Side-chain swaps in a nanobody against a UBC core domain protein

The target is a UBC core domain-containing protein from Dikarya: MTYWNGTILGPPHSNHANRIYSLSIECGPNYPDEPPKIKFISRVNLPCVDVNTGEVKPTEFHTLRDWKRSYTMETILLELRKEMALPANKKLGQPKEGTTF

The starting binder is a nanobody: DVQLVESGGGLVQPGGSLRLSCAASGFTFSDYSMGWFRQAPGKEREFIGTISAGSGVKWYAVSEKGRFTISRDNSKNTLYLQMNSLRPEDTAVYYCARAATPRSTLRYAYWGQGTLVTVSS

The two are predicted to dock like this:
């Protein structure tokens, strides 16, 4: 079991802009054959993120749903950042900045 | 030629702070993810963290417990490591590294010569 800390700077032109999101990344014993568990520590309103736990739901996030062992932590974090910028997501109301799950 | 030159190491007391710099040349700095590593005497080289080419994401090994911050200034071709709350076990040679290929962190292929950080109790 290996743990990593990730950070995403919210993309410009979105309601996530200029916010710094902290994430926990948990790599189980079968990583990289299986995807890691990703959890936002910073509160975020994003459809692929569980509203109660901050866990990125694998079935709701393409990078985890269609996982490839060649994907890296950078891949995951950059694709999550792209989710924030999607037209459907970029104007979602966001929790108070600085709050955590 | 790819060149990475670390600087800013030195002697610091426990609890102190230090900012390391890595001057990069010989490649398009903004196209590459960059990482920091360290190696204590008698130990294997240890990964600290990585920052993406566009600075939009970072990730770190949990062992640093939030004490270290990676940043970059693409206009100055410089990578930084801010180290806070330093402990004797942080004593090591610190290396910056460039990813082998653009926008990939699968392998780091280019390394600096390192800068020594000594945390003396």
């Amino acid at each position: 079991m290996t743990y990593w800390n990730g950070t995403i700077l919210g993309p410009p032109h979105s309601n996530h802009a200029n916010r710094i999101y902290s994430l926990s990344i948990e790599c189980g014993p079968n990583y990289p054959d299986e995807p890691p568990k990703i959890k936002f520590i910073s509160r975020v309103n994003l459809p692929c993120v569980d509203v109660n736990t901050g866990e990125v739901k694998p079935t709701e996030f393409h990078t985890l749903r269609d996982w490839k062992r060649s994907y890296t932590m950078e891949t995951i974090l950059l694709e999550l950042r792209k989710e924030m910028a999607l037209p459907a997501n970029k104007k979602l109301g966001q929790p108070k900045e600085g709050t955590t799950f | 030629d790819v060149q990475l030159v670390e600087s800013g190491g030195g002697l610091v007391q426990p609890g102190g702070s230090l900012r390391l710099s890595c001057a990069a040349s010989g490649f398009t700095f903004s196209d590459y993810s960059m990482g920091w590593f360290r190696q204590a005497p008698g130990k294997e080289r240890e990964f600290i963290g990585t920052i993406s080419a566009g600075s939009g994401v970072k990730w770190y090994a949990v062992s640093e417990k939030g004490r270290f911050t990676i940043s970059r200034d693409n206009s100055k071709n410089t990578l930084y490591l801010q180290m806070n709350s330093l402990r004797p076990e942080d004593t090591a040679v610190y290396y910056c590294a460039r990813a082998a290929t653009p926008r990939s962190t699968l392998r780091y292929a280019y390394w600096g010569q390192g800068t020594l950080v000594t945390v003396s109790s």

The site combines a target strand, Y3 to L9, with a helix carrying M73, E74, L77, L78 and R81, preceded by loop residue T72. The binder's G56, K58 and Y60, in and just after CDR2, form backbone hydrogen bonds with the strand, while its V57 and W59 lie against hydrophobic residues of both strand and helix. CDR1 and CDR3 meet the target's E74. Numbering is sequential along each chain and follows no antibody scheme.

All structures and changes in binding described here are predicted, not measured. Each trial is compared with the baseline, the best design so far, and every swap is in the binder.

Trial 1, S52N/T105V, is predicted to bind more weakly. In the baseline, S52 grazes the target's E74 and L78, and the binder's T105 rests against E74. The variant cannot be placed reliably, so its contacts are unknown, and neither swap can be blamed alone.

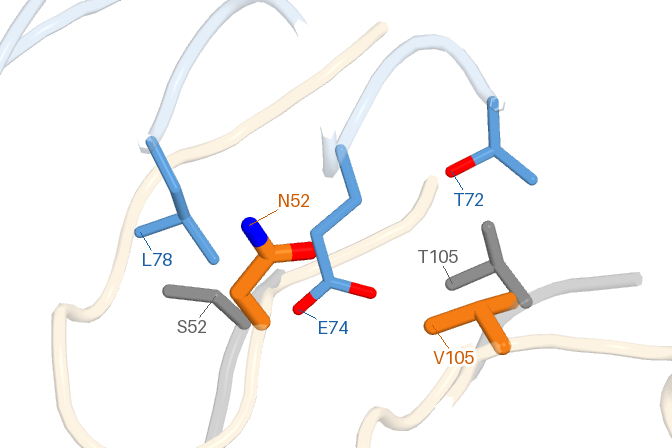
S52N/T105V is laid onto the baseline pose, with old side chains in gray, new ones in orange and target residues T72, E74 and L78 in blue. These views use one predicted model apiece and draw its polar contacts as dashes; the discussion ignores those that don't recur across predictions.

Trial 2 makes K58A, and the variant is predicted to bind more tightly. Lysine and alanine form the same backbone hydrogen bond with the target's T7, so the contacts do not explain the gain. A long, charged side chain may be a burden where the backbone does the work. K58A joins the baseline.

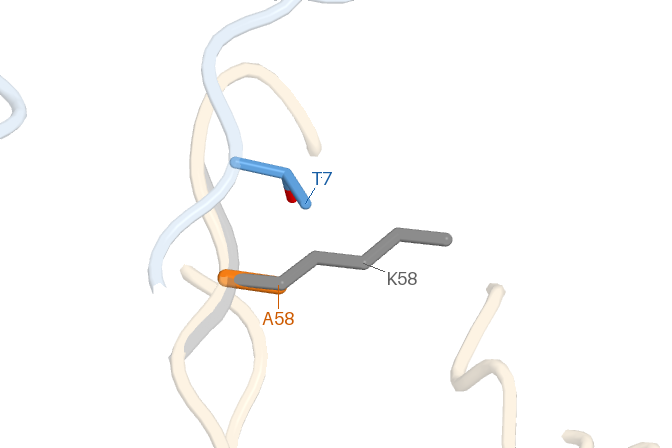
K58A is shown with target residue T7.

With S52D, in trial 3, the nanobody is predicted to bind far more weakly. Serine's light contact with the target's E74 and L78 gives way to an uncertain pose. Aspartate would put a negative charge beside a glutamate and a hydrophobic leucine, plausibly a poor match for both.

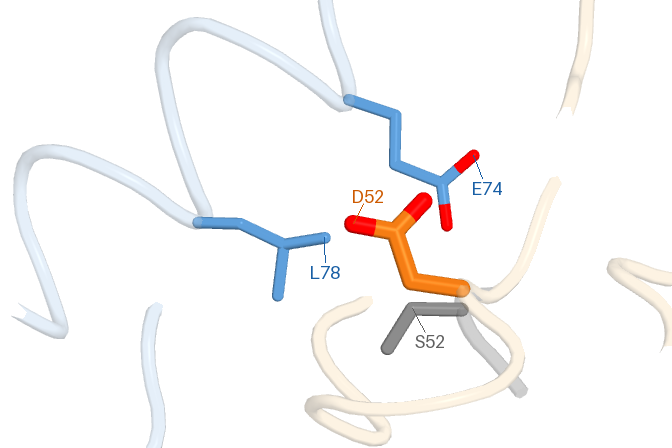
S52D is overlaid on the baseline pose near target residues E74 and L78.

Trial 4 combines S52Y/V57Q and is predicted to bind far more weakly. No dependable pose emerges. Tyrosine may crowd the space serine occupies, while glutamine puts a polar group where valine nestles against the target's I8, L77 and L78. Either swap, or both, could be responsible.

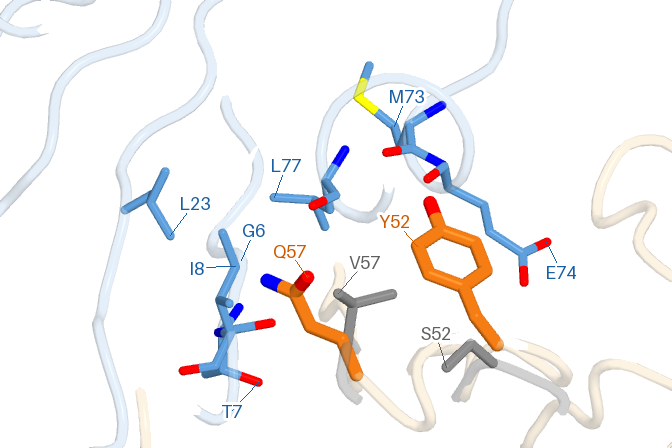
S52Y/V57Q is laid onto the baseline pose among target residues including I8, M73, E74 and L77.

In trial 5, S33G leaves predicted binding about the same. Glycine gives up serine's hydrogen bond to the target's E74, and the binder's T105 also loses contact with that residue. The bond apparently adds little, perhaps because water can serve the glutamate equally well. The baseline keeps S33.

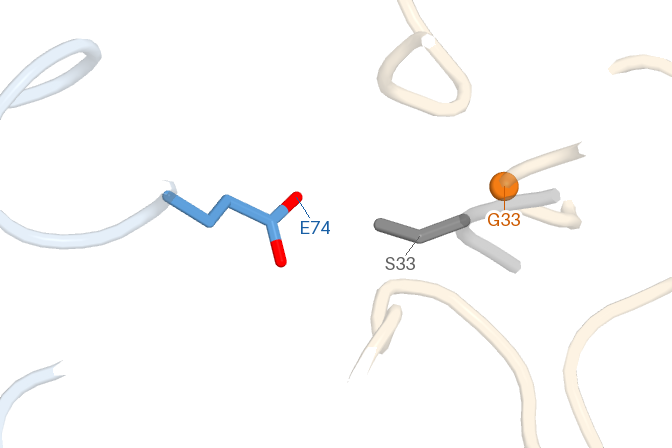
S33G is shown with target residue E74.

Trial 6, T105N, is predicted to bind more weakly. Asparagine stays against the target's E74, as threonine does, and adds a hydrogen bond to it. The contacts do not account for the loss, though a new hydrogen bond need not repay the cost of stripping water from polar groups.

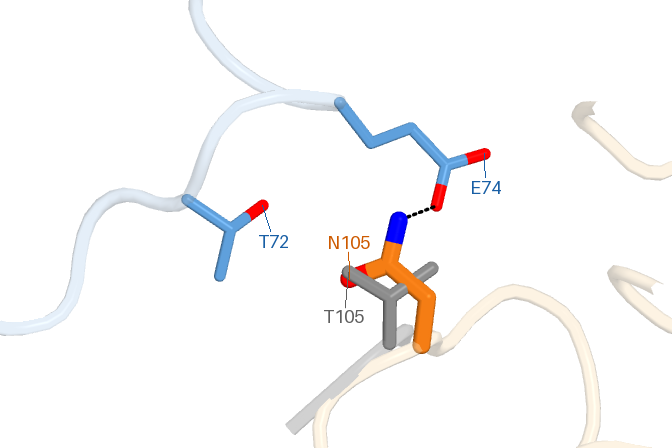
T105N appears beside target residues T72 and E74.

Trial 7 introduces G56A, with essentially no change in predicted binding. Alanine preserves the backbone hydrogen bond to the target's L9 and adds contact with its R81. There seems to be room for a methyl group but little reward for it, and G56 stays.

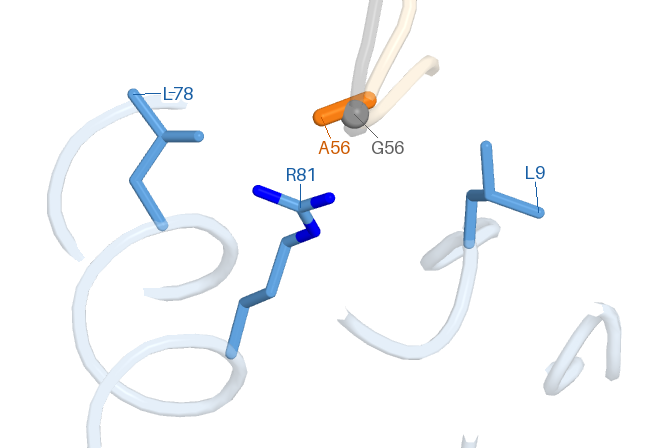
G56A is shown with target residues L9, L78 and R81.

R103E, in trial 8, is predicted to bind about as tightly as the baseline. Arginine only brushes the target's E74, and glutamate finds no lasting contact. Tolerance of a full charge reversal suggests that this side chain lies outside the working interface. The swap is not kept.

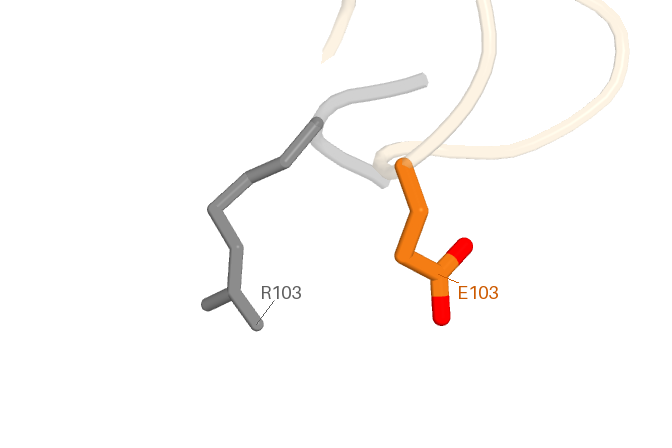
R103E is shown with no target residue near enough to draw.

Trial 9 makes V57L, which is predicted to bind more weakly. Leucine retains valine's contacts with the target's I8, L77 and L78 and reaches its R81. Elsewhere, the binder's Y60 and V62 gain contacts along the target strand, but its S33 and T105 lose theirs with the target's E74. The longer side chain may tip the nanobody away from the start of the helix.

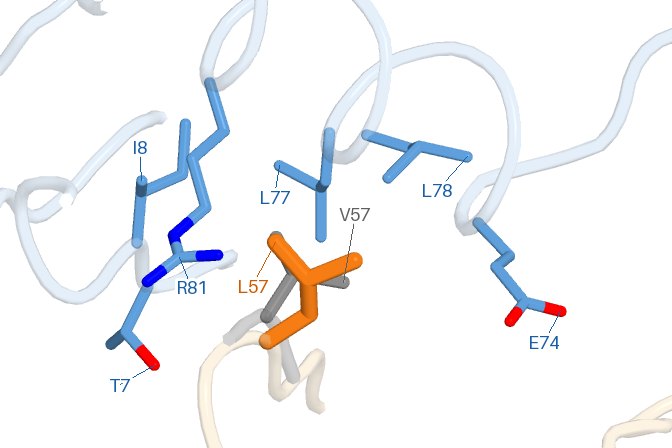
V57L sits among target residues including I8, L77, L78 and R81.

In trial 10, S52R is predicted to bind far more weakly. A positive charge might seem suited to serine's place beside the target's E74, yet the variant has no reliable pose. Since aspartate also fares badly here, size is a likelier common cause than the sign of the charge.

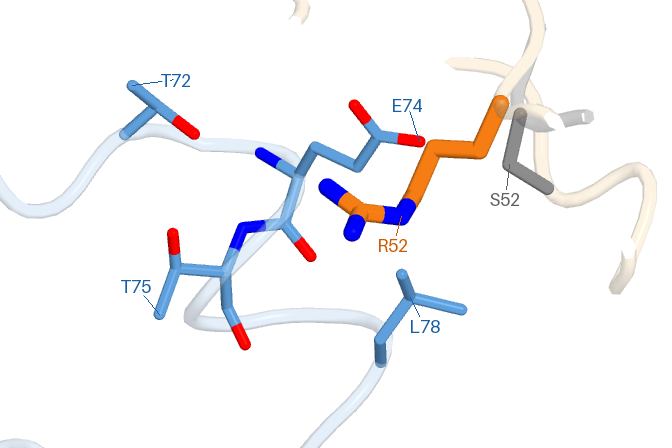
S52R is overlaid on the baseline pose with target residues T72, E74, T75 and L78.

Trial 11, S55G, is predicted to bind more tightly. Neither serine nor glycine makes a persistent contact with the target, so the interface offers no direct explanation. Glycine can adopt backbone angles that other residues find costly, and it may ease the CDR2 turn. S55G is carried forward with K58A.

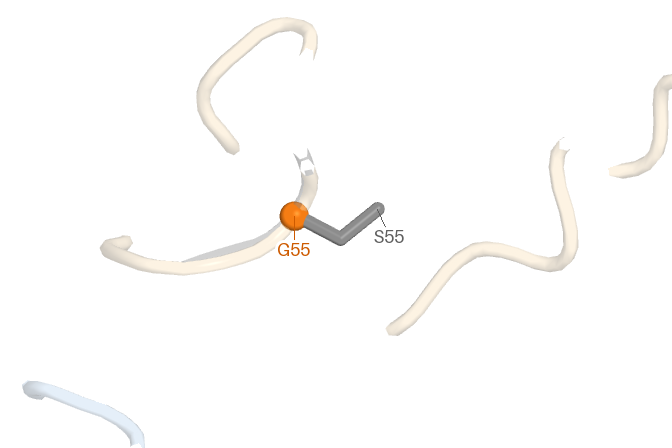
S55G is shown with no target residue close enough to include.

Trial 12 pairs S52K/A58Y, and the result is predicted to bind far more weakly. In the baseline, S52 now rests against the target's E74, and the binder's A58 bonds through its backbone to the target's T7. The variant's placement is uncertain. Lysine fits the pattern of larger residues at position 52, but the tyrosine may contribute too.

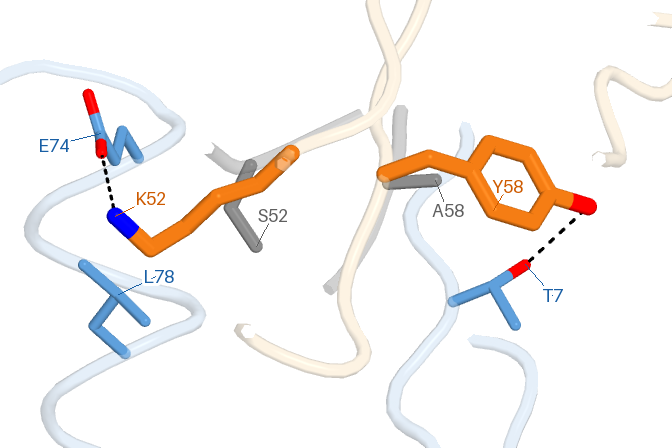
S52K/A58Y appears with target residues T7, E74 and L78.

With A58F, in trial 13, the nanobody is predicted to bind more weakly. Phenylalanine keeps the backbone bond and lays its ring against the target's T7 and L9, while the binder's A61 gains contact with the target's W4. These additions leave the loss unexplained. Alanine outranks both lysine and phenylalanine, which suggests that a small side chain suits this strand pairing.

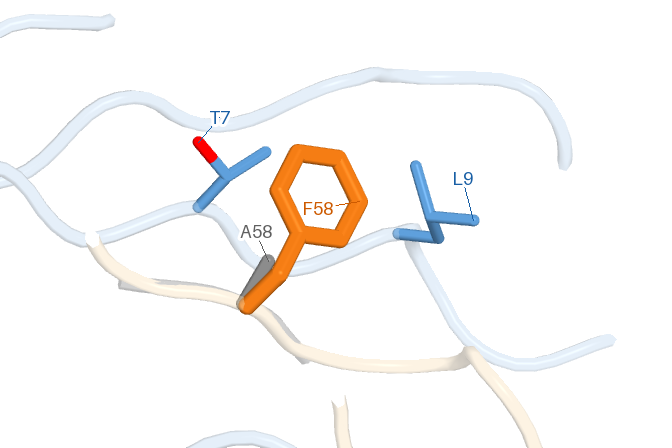
A58F is shown with target residues T7 and L9.

Trial 14 introduces S104P and is predicted to bind more tightly. Serine only skims the target's E74, whereas proline settles against it, and the binder's W59 and A61 pick up contact with the target's W4. Proline restricts the backbone and may hold CDR3 in a shape that fits the helix. S104P enters the baseline.

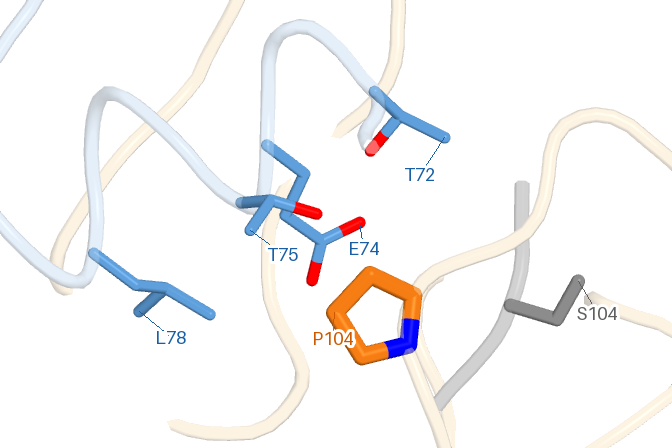
S104P appears beside target residues T72, E74, T75 and L78.

In trial 15, W59F/L106N is predicted to bind more tightly. Phenylalanine touches the same target residues as tryptophan, namely W4, M73, E74 and L77, and asparagine keeps leucine's contact with the target's T72. The smaller ring may fit better between strand and helix, or a polar side chain may be a better neighbor for threonine. Neither swap is tested alone, and both are carried forward.

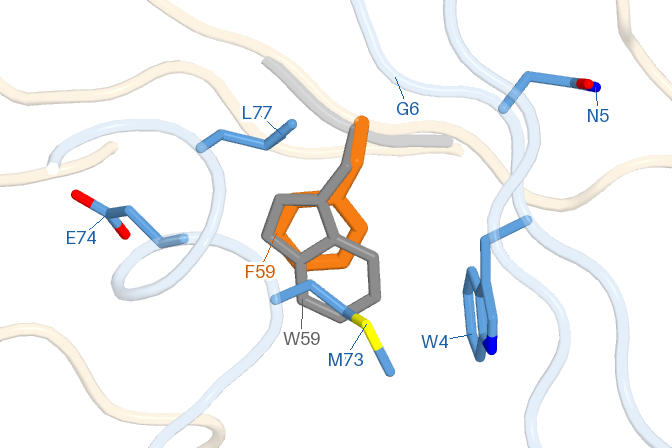
W59F is shown among target residues including W4, M73, E74 and L77.

Trial 16, S52Q/P104E, is predicted to bind far more weakly. Glutamine keeps serine's contact with the target's E74 and extends to its L78, while glutamate loses proline's contact with E74. The binder's Y60 gains contacts on the target strand, but its S33, V57 and F59 lose their links to the target's E74, R81 and W4, respectively. Crowding at position 52, a looser CDR3 and repulsion between glutamates are all plausible, and this pair cannot separate them.

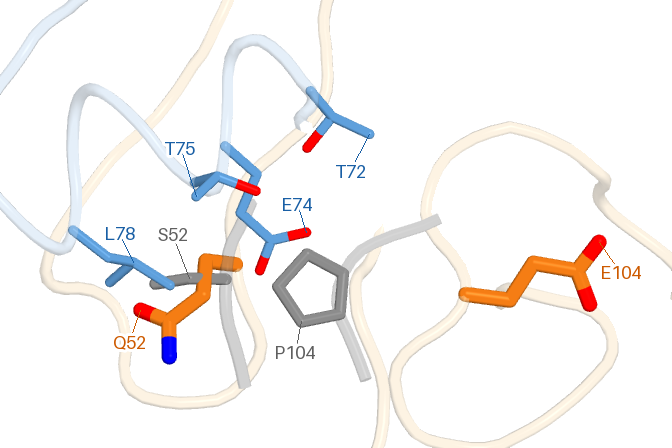
S52Q/P104E appears with target residues T72, E74, T75 and L78.

The best design overall comes from trial 15. It carries S55G/K58A/W59F/S104P/L106N, has a confidently modelled interface and is predicted to bind far more tightly than the start.

Its sequence is: DVQLVESGGGLVQPGGSLRLSCAASGFTFSDYSMGWFRQAPGKEREFIGTISAGGGVAFYAVSEKGRFTISRDNSKNTLYLQMNSLRPEDTAVYYCARAATPRPTNRYAYWGQGTLVTVSS

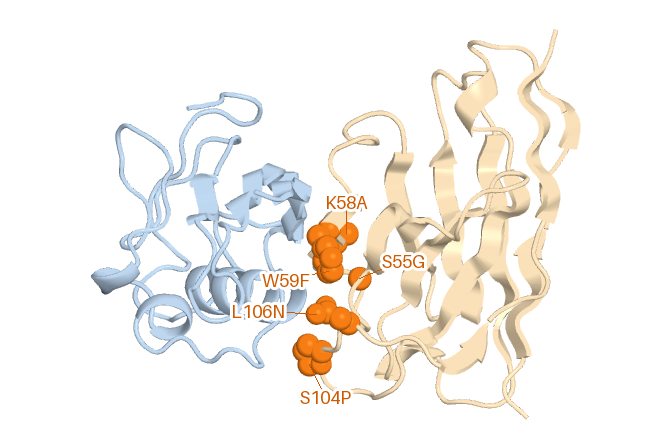
The whole final complex shows the target in pale blue and the binder in pale orange, with side chains that differ from the start as orange spheres.

Against this target, the predictions favor a binder that pairs with the strand and covers the hydrophobic surface beside it. Binder positions 56, 58 and 60 supply backbone hydrogen bonds to the target's L9, T7 and N5, with alanine preferred at 58 and glycine at nearby 55. Position 57 favors compact valine over leucine against the target's I8, L77, L78 and R81. An aromatic ring at 59 spans strand and helix, while the binder's framework residues F47, A61 and V62 cover the target's W4 and Y3.

Around the target's E74, the predictions favor a small serine at binder position 52, proline at 104 and threonine over asparagine at 105. Phenylalanine at 59 and asparagine at 106 are supported only as a pair. The clearest thing to avoid is a larger side chain at 52, whatever its charge, followed by extra bulk at 57 or 58, even when it adds contacts.